The target is the acyl-coenzyme A thioesterase PaaI from Actinomycetota.

Target sequence: MTDAQTDAHIIEQVKKNIEAEPYAMFFGIKILELTTGHSVVTMKAKKEYDNIFSITHGGAIFSLLDVAFGSAVNSYGTVAVALNVNINYIKPSTAGDVLIAEAIEETRSNRIASFSLSVKKSTGEIVATAQSIAYLKNEKLPFLV

Starting binder sequence: SEELEAEIRELRAKIEAAKAELAAARVRLRGMQHGSGATEKEIEDQIDLVDMLEGKIQYLEIKLEAVERRAQ

A model of the two together, with the target as the first chain:
Amino acid sequence: MTDAQTDAHIIEQVKKNIEAEPYAMFFGIKILELTTGHSVVTMKAKKEYDNIFSITHGGAIFSLLDVAFGSAVNSYGTVAVALNVNINYIKPSTAGDVLIAEAIEETRSNRIASFSLSVKKSTGEIVATAQSIAYLKNEKLPFLV
Amino acid sequence: SEELEAEIRELRAKIEAAKAELAAARVRLRGMQHGSGATEKEIEDQIDLVDMLEGKIQYLEIKLEAVERRAQ
Repeated sequence: MTDAQTDAHIIEQVKKNIEAEPYAMFFGIKILELTTGHSVVTMKAKKEYDNIFSITHGGAIFSLLDVAFGSAVNSYGTVAVALNVNINYIKPSTAGDVLIAEAIEETRSNRIASFSLSVKKSTGEIVATAQSIAYLKNEKLPFLV
Repeated sequence: SEELEAEIRELRAKIEAAKAELAAARVRLRGMQHGSGATEKEIEDQIDLVDMLEGKIQYLEIKLEAVERRAQ
């Protein structure tokens, strides 16, 4: 395999495995874009995700954002552990909204990668922003053997 | 620049593909709503798919508009 074919294989397998994970399936989360260090994922907010005020629970917003983060870091093809996610909730979302999370690599070393993250409504309004840090292990993801 | 022009072409292609996918999803939803074989849950899931495809197109169109402004 060439390096480009190897990267494409990693992306394909990460997308397949993330979309099939039970937690992502619970929310109906789908990957719209995935390249090395960059992801865009989406879900539709549902009434089942509401808090006591009938707006989308911050935990559901975080869950979508976390799948974006995990997808982007797993695109490196190696095992990673989340060290930190700092989230800012900007505007509420309600059931029926189509939400889009994006993760963009800011820095990467042999051991650490940092990301900028956002959640927006499909119409463009910012719902949340975040920053995250992952610890990178020198171990291939188990589904890439 | 050449890089921005390539991005515009790629985004336009993604939008066209998503529109075709949406059209197919809408046809399937209409068939399910007028037939007797689909469960209420299956119909609800198809509605959600249509909504997410509409959202995907909106996202791509906003992204395209931003790239087009940068290319001017």

All structures and outcomes described here are computational predictions, not measurements.

## Variant 1: D51E and M52Q

D51E and M52Q, both in binder helix 2, reduce predicted binding relative to the starting design. E51 keeps the salt bridge that aspartate makes with target K44. M52 lies against target K30, T42, M43 and K44, whereas glutamine retains only T42 and adds a hydrogen bond to the backbone of target G28. The lost packing may contribute, although the longer acid at position 51 could also matter. Neither replacement is kept.

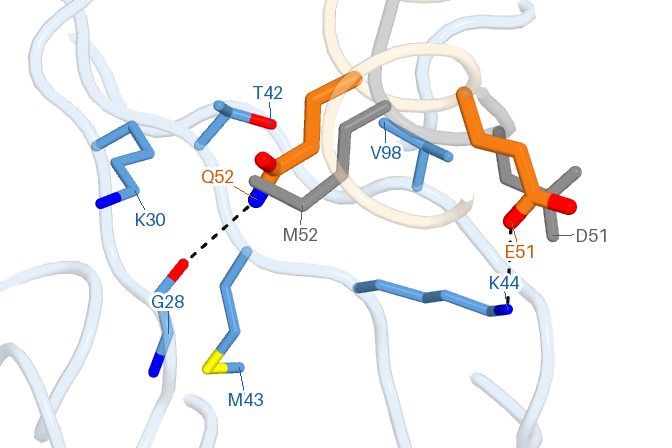
Binder replacements M52Q and D51E, with old side chains in gray, new ones in orange, and target residues including G28, K30, T42 and K44 in blue. Only one of the repeated predictions is pictured each time, with dashes for its possible hydrogen bonds; only those that persist from model to model count as bonds in the text.

## Variant 2: M52S and K63N

With M52S and K63N, predicted binding is much weaker than for the starting design. Serine lacks the reach and nonpolar surface of methionine and only grazes target K44 and V98. Farther along helix 2, neutral N63 loses the salt bridge to target E33 and finds no lasting partner. Either loss could explain the decline.

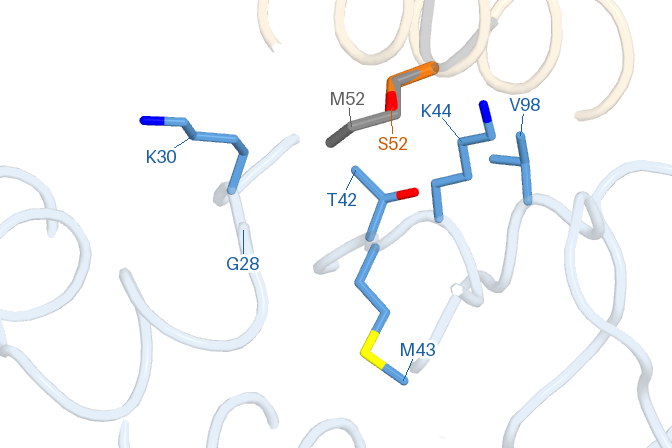
Binder replacement M52S beside target K30, T42, M43, K44 and V98.

## Variant 3: D48L and I62V

The D48L and I62V variant is far less likely to bind than the starting design, by the model. Binder D48 forms salt bridges with target K44 and K46, which leucine cannot make, and valine shortens the side chain that rests on target T123. The variant cannot be placed reliably on the target, so its contacts are unknown.

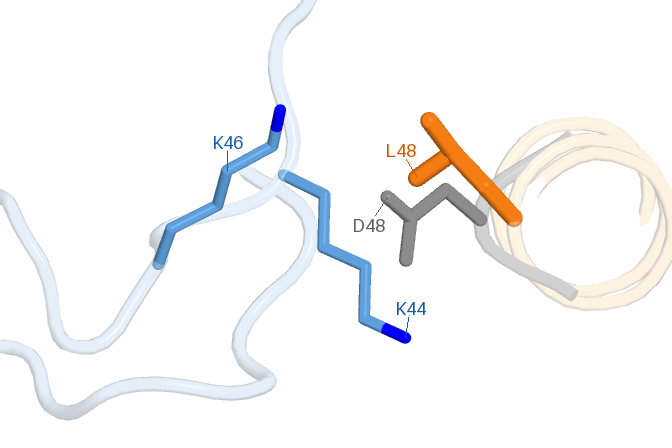
Binder replacement D48L with target K44 and K46.

## Variant 4: D51W and K63I

Combining D51W with K63I sharply reduces predicted binding compared with the starting design. The original side chains pair with opposite charges, binder D51 with target K44 and binder K63 with target E33. Both become hydrophobic, and no dependable binding arrangement emerges. Loss of charge pairing is a plausible cause, as is the bulk of tryptophan.

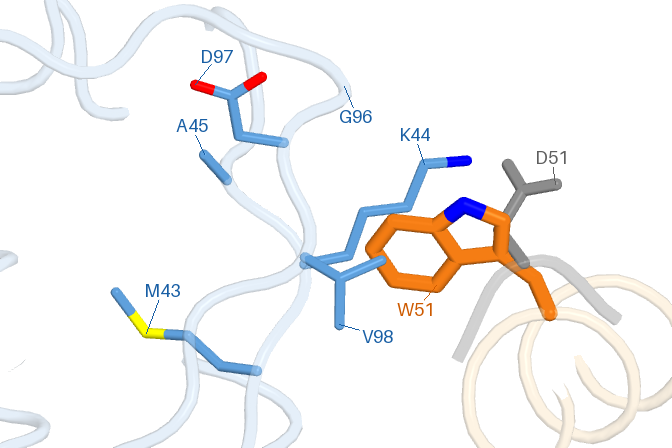
Binder replacement D51W near target M43, K44, A45, D97 and V98.

## Variant 5: M52Q and Q58A

M52Q and Q58A leave predicted binding about unchanged. Of methionine's partners, Q52 keeps only target K30, while A58 loses the hydrogen bond to target S122 but sits against target I100 and S122. The binder also shifts: its D48 leaves target K44 and K46, its E54 pairs with target K44, and its Y59 hydrogen-bonds to target E33. These new contacts may offset the losses. The starting design remains the best design so far.

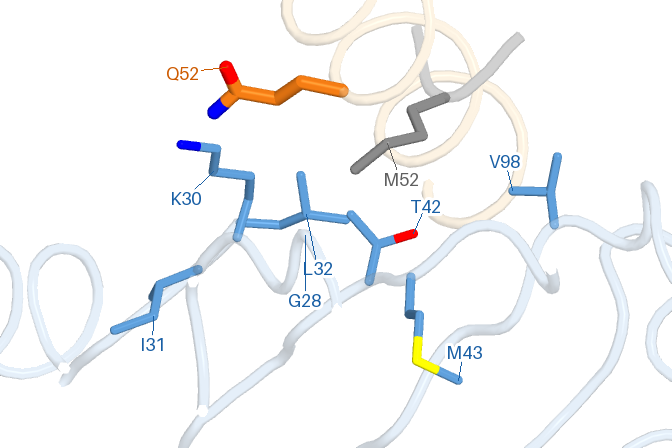
Binder replacement M52Q among target G28, K30, L32, T42 and M43.

## Variant 6: Q58E and Y59W

The variant carrying Q58E and Y59W performs about as well as the starting design in silico. E58 preserves the hydrogen bond to target S122 and also touches target T123. Binder Y59 lies on the hydrophobic strand residues V40 and I100 of the target, and the larger tryptophan extends to target L32 and E33 as well. The contacts do not explain why this wider coverage brings no gain, and the pair is not retained.

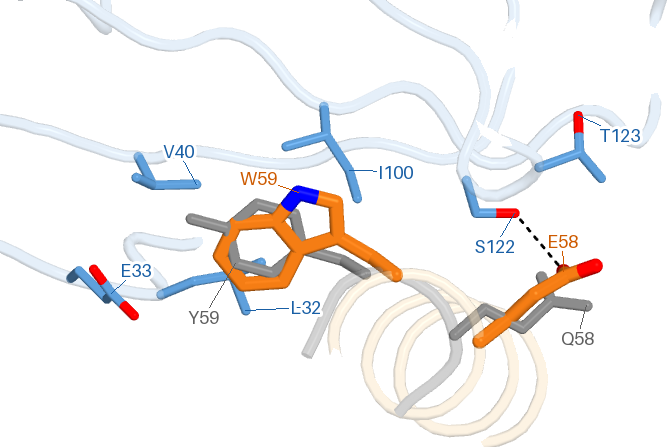
Binder replacements Y59W and Q58E with target L32, E33, V40, I100, S122 and T123.

## Variant 7: D48R and G55A

Predicted binding falls far below that of the starting design with D48R and G55A. Arginine puts a positive charge where aspartate pairs with target K44 and K46, which may cause repulsion. Binder G55 lightly brushes target V98, I100 and S122, so even an added methyl group might crowd that surface. The model gives no trustworthy complex in which to check either idea.

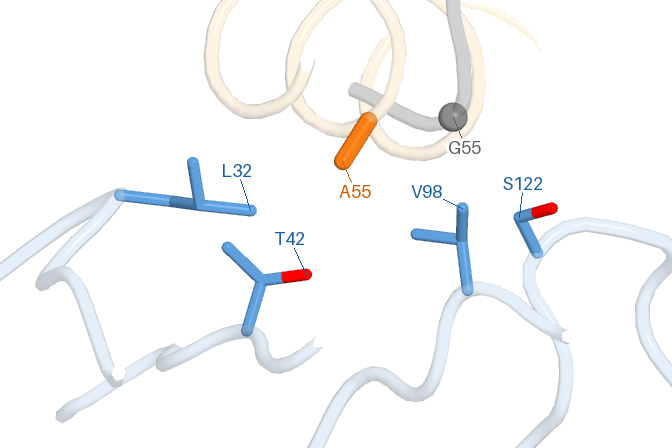
Binder replacement G55A near target L32, T42, V98 and S122.

## Variant 8: G55L and Y59A

G55L with Y59A greatly underperforms the starting design in silico. Leucine adds bulk where helix 2 passes target V98, I100 and S122, while alanine removes the ring that covers target V40 and I100. The variant's position on the target is uncertain, but crowding at one site and lost hydrophobic contact at the other are both reasonable inferences.

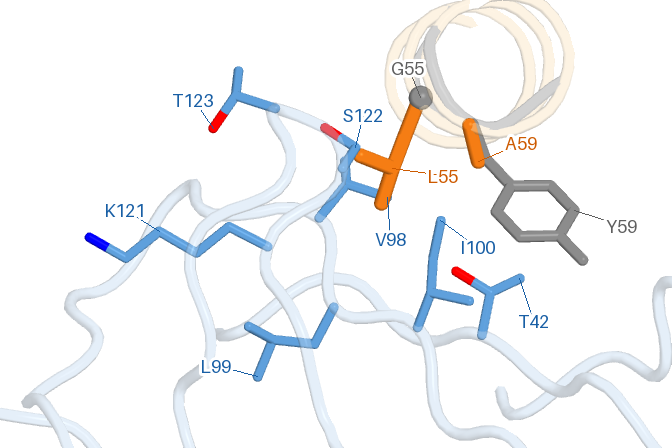
Binder replacements G55L and Y59A, overlaid on the earlier design's pose, with target T42, V98, I100 and S122.

## Variant 9: D48L and I62T

D48L and I62T make predicted binding much weaker than that of the starting design. Leucine again places a nonpolar group at the position facing target K44 and K46, and threonine offers target T123 less hydrophobic surface than isoleucine does. No reliable complex is obtained. Because both D48L variants also shorten binder residue 62, the two effects cannot be separated.

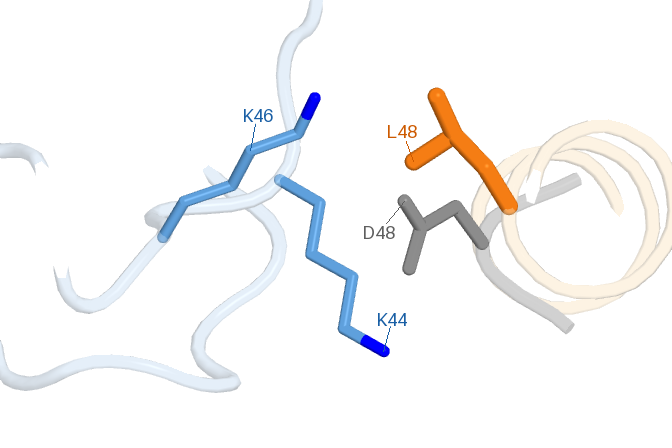
Binder replacement D48L alongside target lysines K44 and K46.

## Variant 10: Y59W and K63R

Together, Y59W and K63R improve predicted binding over the starting design. W59 keeps tyrosine's contacts with target V40 and I100 and adds target L32 and E33. R63 preserves the salt bridge to target E33, using a broader charged group with more hydrogen-bond donors than lysine has. Since Y59W gives no net gain alongside Q58E, either arginine contributes here or E58 masks a benefit of tryptophan there. Both replacements are carried forward in the new best design so far.

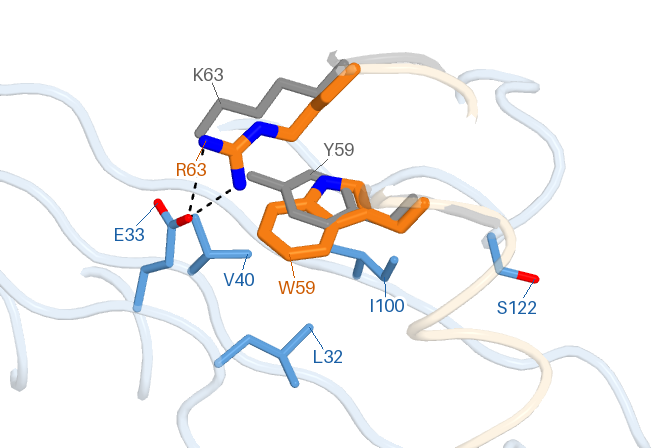
Binder replacements Y59W and K63R with target L32, E33, V40 and I100.

## Variant 11: K56M and W59V

Introducing K56M and W59V into the best design so far makes it far less likely to bind, by the model. Methionine could in principle mimic the contact of K56 with target L32, but valine is too small to span target L32, E33, V40 and I100 as tryptophan does. Loss of the ring seems the likelier cause, though the variant's contacts cannot be assigned with confidence.

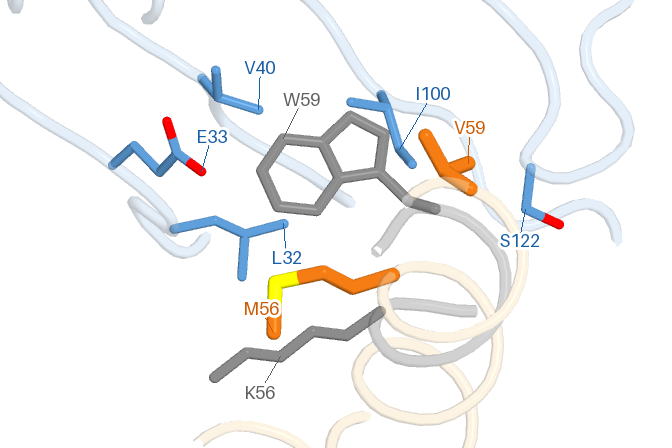
Binder replacements W59V and K56M near target L32, E33, V40 and I100.

## Variant 12: M52H and Q58H

M52H and Q58H greatly reduce predicted binding relative to the best design so far. A rigid, polar ring replaces both the flexible methionine lying across target K30, T42, M43 and K44 and the glutamine that hydrogen-bonds to target S122. Histidine may fit either site poorly, but the model settles on no credible arrangement that would show which.

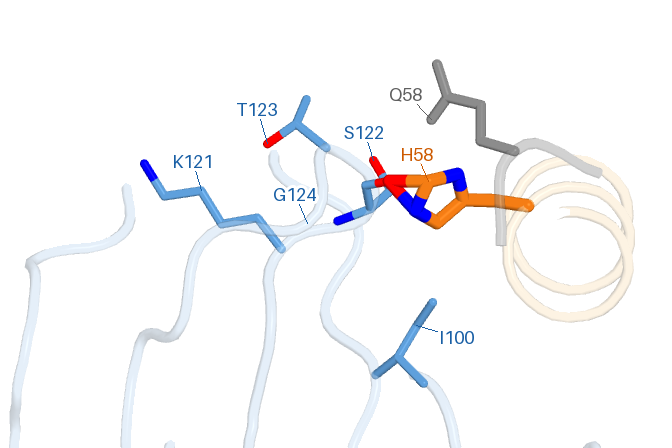
Binder replacement Q58H beside target I100, K121, S122, T123 and G124.

## Variant 13: D51Q and G55Q

With D51Q and G55Q, the binder falls well short of the best design so far in silico. Q51 lacks the charge for the salt bridge to target K44, and Q55 introduces a long side chain where glycine skims target V98, I100 and S122. The binding geometry is unresolved, and either lost attraction or crowding may be responsible.

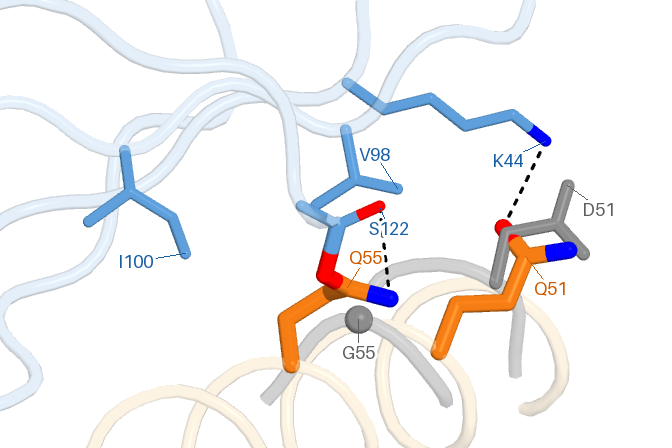
Binder replacements G55Q and D51Q with target K44, V98, I100 and S122.

## Variant 14: D51Q and G55Y

Pairing D51Q with G55Y gives much weaker predicted binding than the best design so far. The charge facing target K44 is again removed, and an aromatic ring now occupies the glycine site near target V98. No reliable placement is found. The result fits a lack of room at binder position 55, but the shared D51Q could also account for this variant and the previous one.

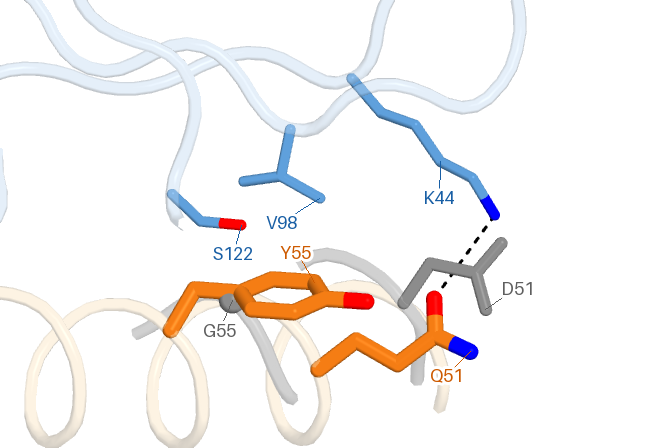
Binder replacements G55Y and D51Q with target K44, V98 and S122.

## Variant 15: D48T and K56Y

D48T and K56Y make predicted binding much stronger than that of the best design so far. Where binder K56 touches only target L32, tyrosine lies against both L32 and E33 and hydrogen-bonds to E33. A ring tipped with a hydroxyl suits such neighboring nonpolar and acidic residues. T48 stays in contact with target K44 but gives up the salt bridges to K44 and K46, so these are dispensable in this setting.

Nearby contacts rearrange. Binder W59 leaves target L32 and E33 and reaches target E102, binder R63 switches its salt bridge from E33 to E102, and binder K14 now also leans on E33. The gain may come from this reorganization around Y56, although no variant separates it from D48T. Both replacements are carried forward, joining Y59W and K63R.

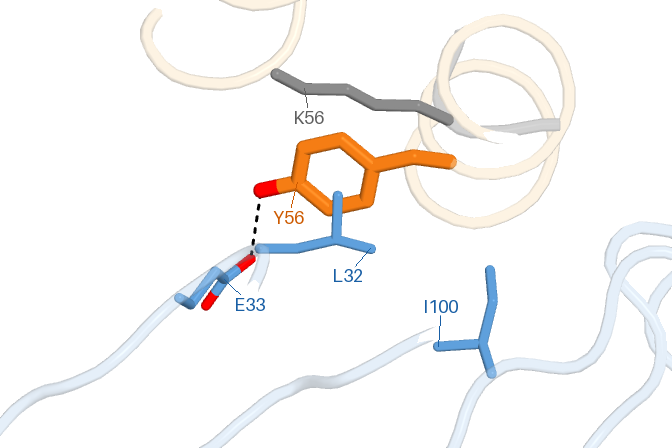
Binder replacement K56Y with target L32, E33 and I100.

## Variant 16: K14G and R63E

K14G and R63E sharply reduce predicted binding from the new best design so far. Glycine removes the helix 1 side chain that pairs with target E33 and may also loosen that helix. Glutamate at position 63 replaces the salt bridge to target E102 with a potential repulsion. The variant has no well-defined position on the target, consistent with these acids favoring positive partners.

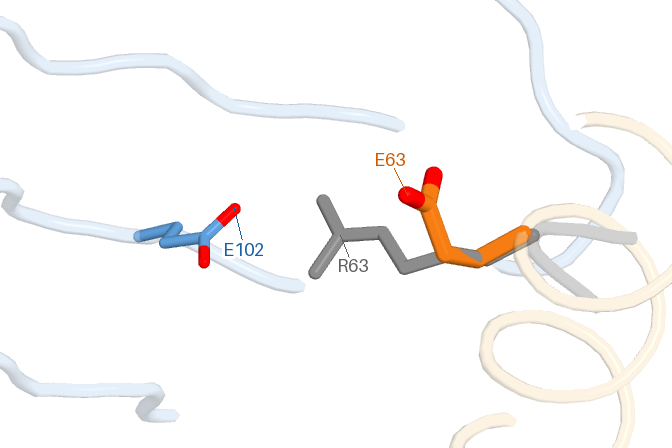
Binder replacement R63E, overlaid on the earlier design's pose, with target E102.

## Variant 17: Q58Y and R63Y

By the model, the Q58Y and R63Y variant is much less likely to bind than the best design so far. Binder Q58 hydrogen-bonds to target S122 and rests against S122 and T123, whereas Y58 makes only glancing contact with S122. Y63 loses the salt bridge to target E102 and gains no consistent contact. Neither ring appears to make up for the polar interaction it displaces.

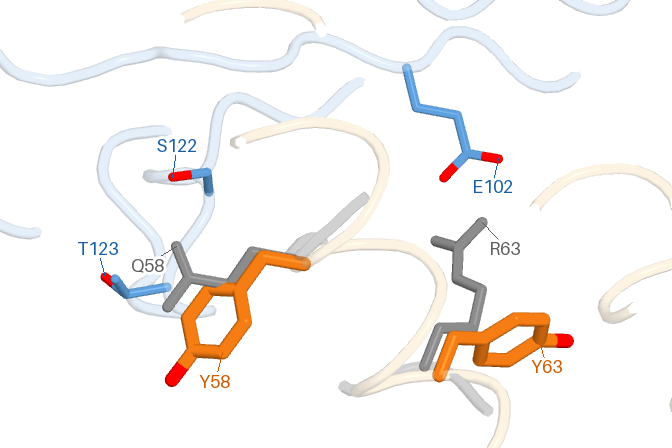
Binder replacements Q58Y and R63Y with target E102, S122 and T123.

## Variant 18: Q58F and I62H

The combination of Q58F and I62H underperforms the best design so far in silico. Both positions face the target loop containing S122 and T123. F58 still touches T123 but cannot hydrogen-bond to S122, and H62 does not maintain isoleucine's contact with T123. A looser hold on this loop is the probable explanation, and the pair is not kept.

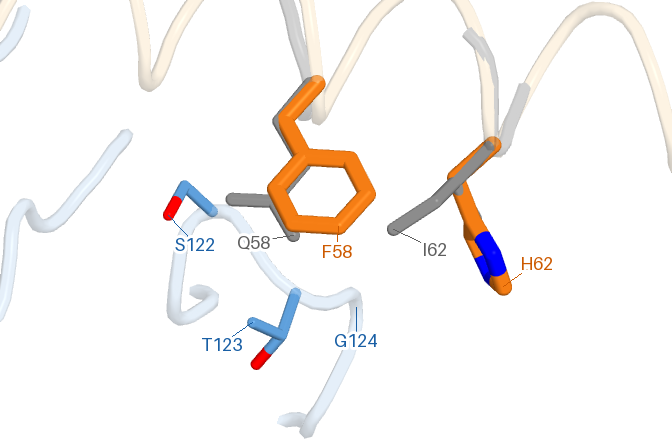
Binder replacements Q58F and I62H beside target S122, T123 and G124.

## Variant 19: G55D and I62E

G55D and I62E leave predicted binding far weaker than that of the best design so far. Aspartate brings bulk and charge to the site beside hydrophobic target V98 and I100, and glutamate replaces the nonpolar side chain on target T123. Burying either acid could be costly, although the complex is too uncertain to confirm this. Neither replacement is retained.

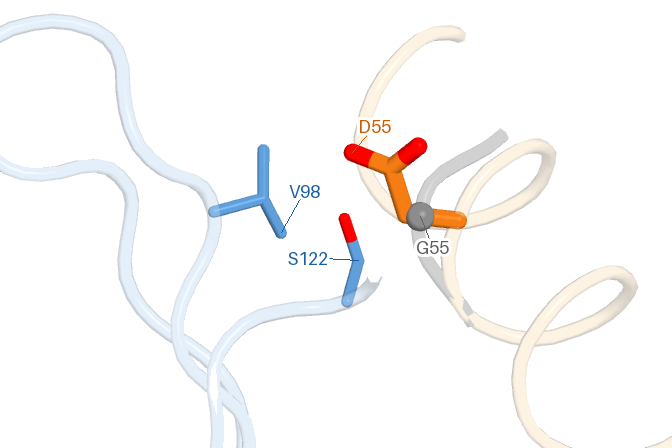
Binder replacement G55D near target V98 and S122.

## Final design and target preferences

The best design overall is variant 15, which carries D48T, K56Y, Y59W and K63R. Its interface is modelled with confidence, and its predicted binding is much stronger than that of the starting design.

Final binder sequence: SEELEAEIRELRAKIEAAKAELAAARVRLRGMQHGSGATEKEIEDQITLVDMLEGYIQWLEIRLEAVERRAQ

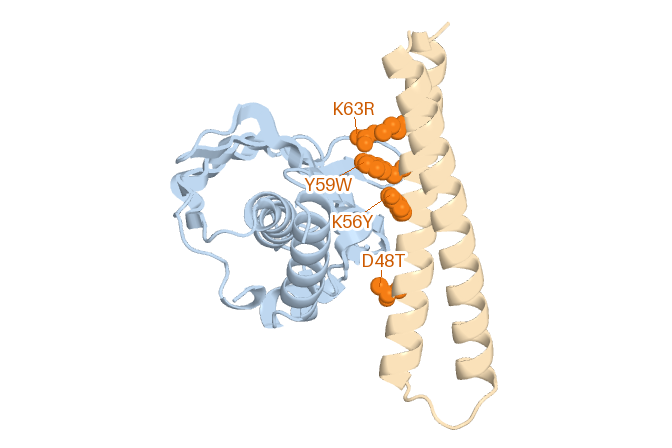
The whole final complex, with the target in pale blue, the binder in pale orange, and side chains that differ from the start as orange spheres.

The predictions favor a helix that lays large nonpolar and aromatic side chains across the target's strands. Binder M52 covers target K30, T42 and M43, Y56 engages target L32 and E33, and W59 covers target V40, I100 and E102. Complementary charges flank this core, with binder D51 facing target K44, K14 facing target E33 and R63 facing target E102. At the target's S122 and T123 loop, the favored arrangement is a flexible hydrogen-bonding side chain at binder position 58, although alanine is tolerated in a shifted complex, and isoleucine at 62. A small polar residue suffices at binder position 48.

Because every variant changes a pair of residues, the features to avoid are inferences. On the binder, the predictions disfavor leucine or arginine at 48, loss of the acid at 51, serine or histidine at 52, aromatic rings at 58, small residues at 59, shorter or polar residues at 62, and loss of positive charge at 14 or 63. They also favor keeping glycine at 55, since every variant with a side chain there, even alanine, has much weaker predicted binding.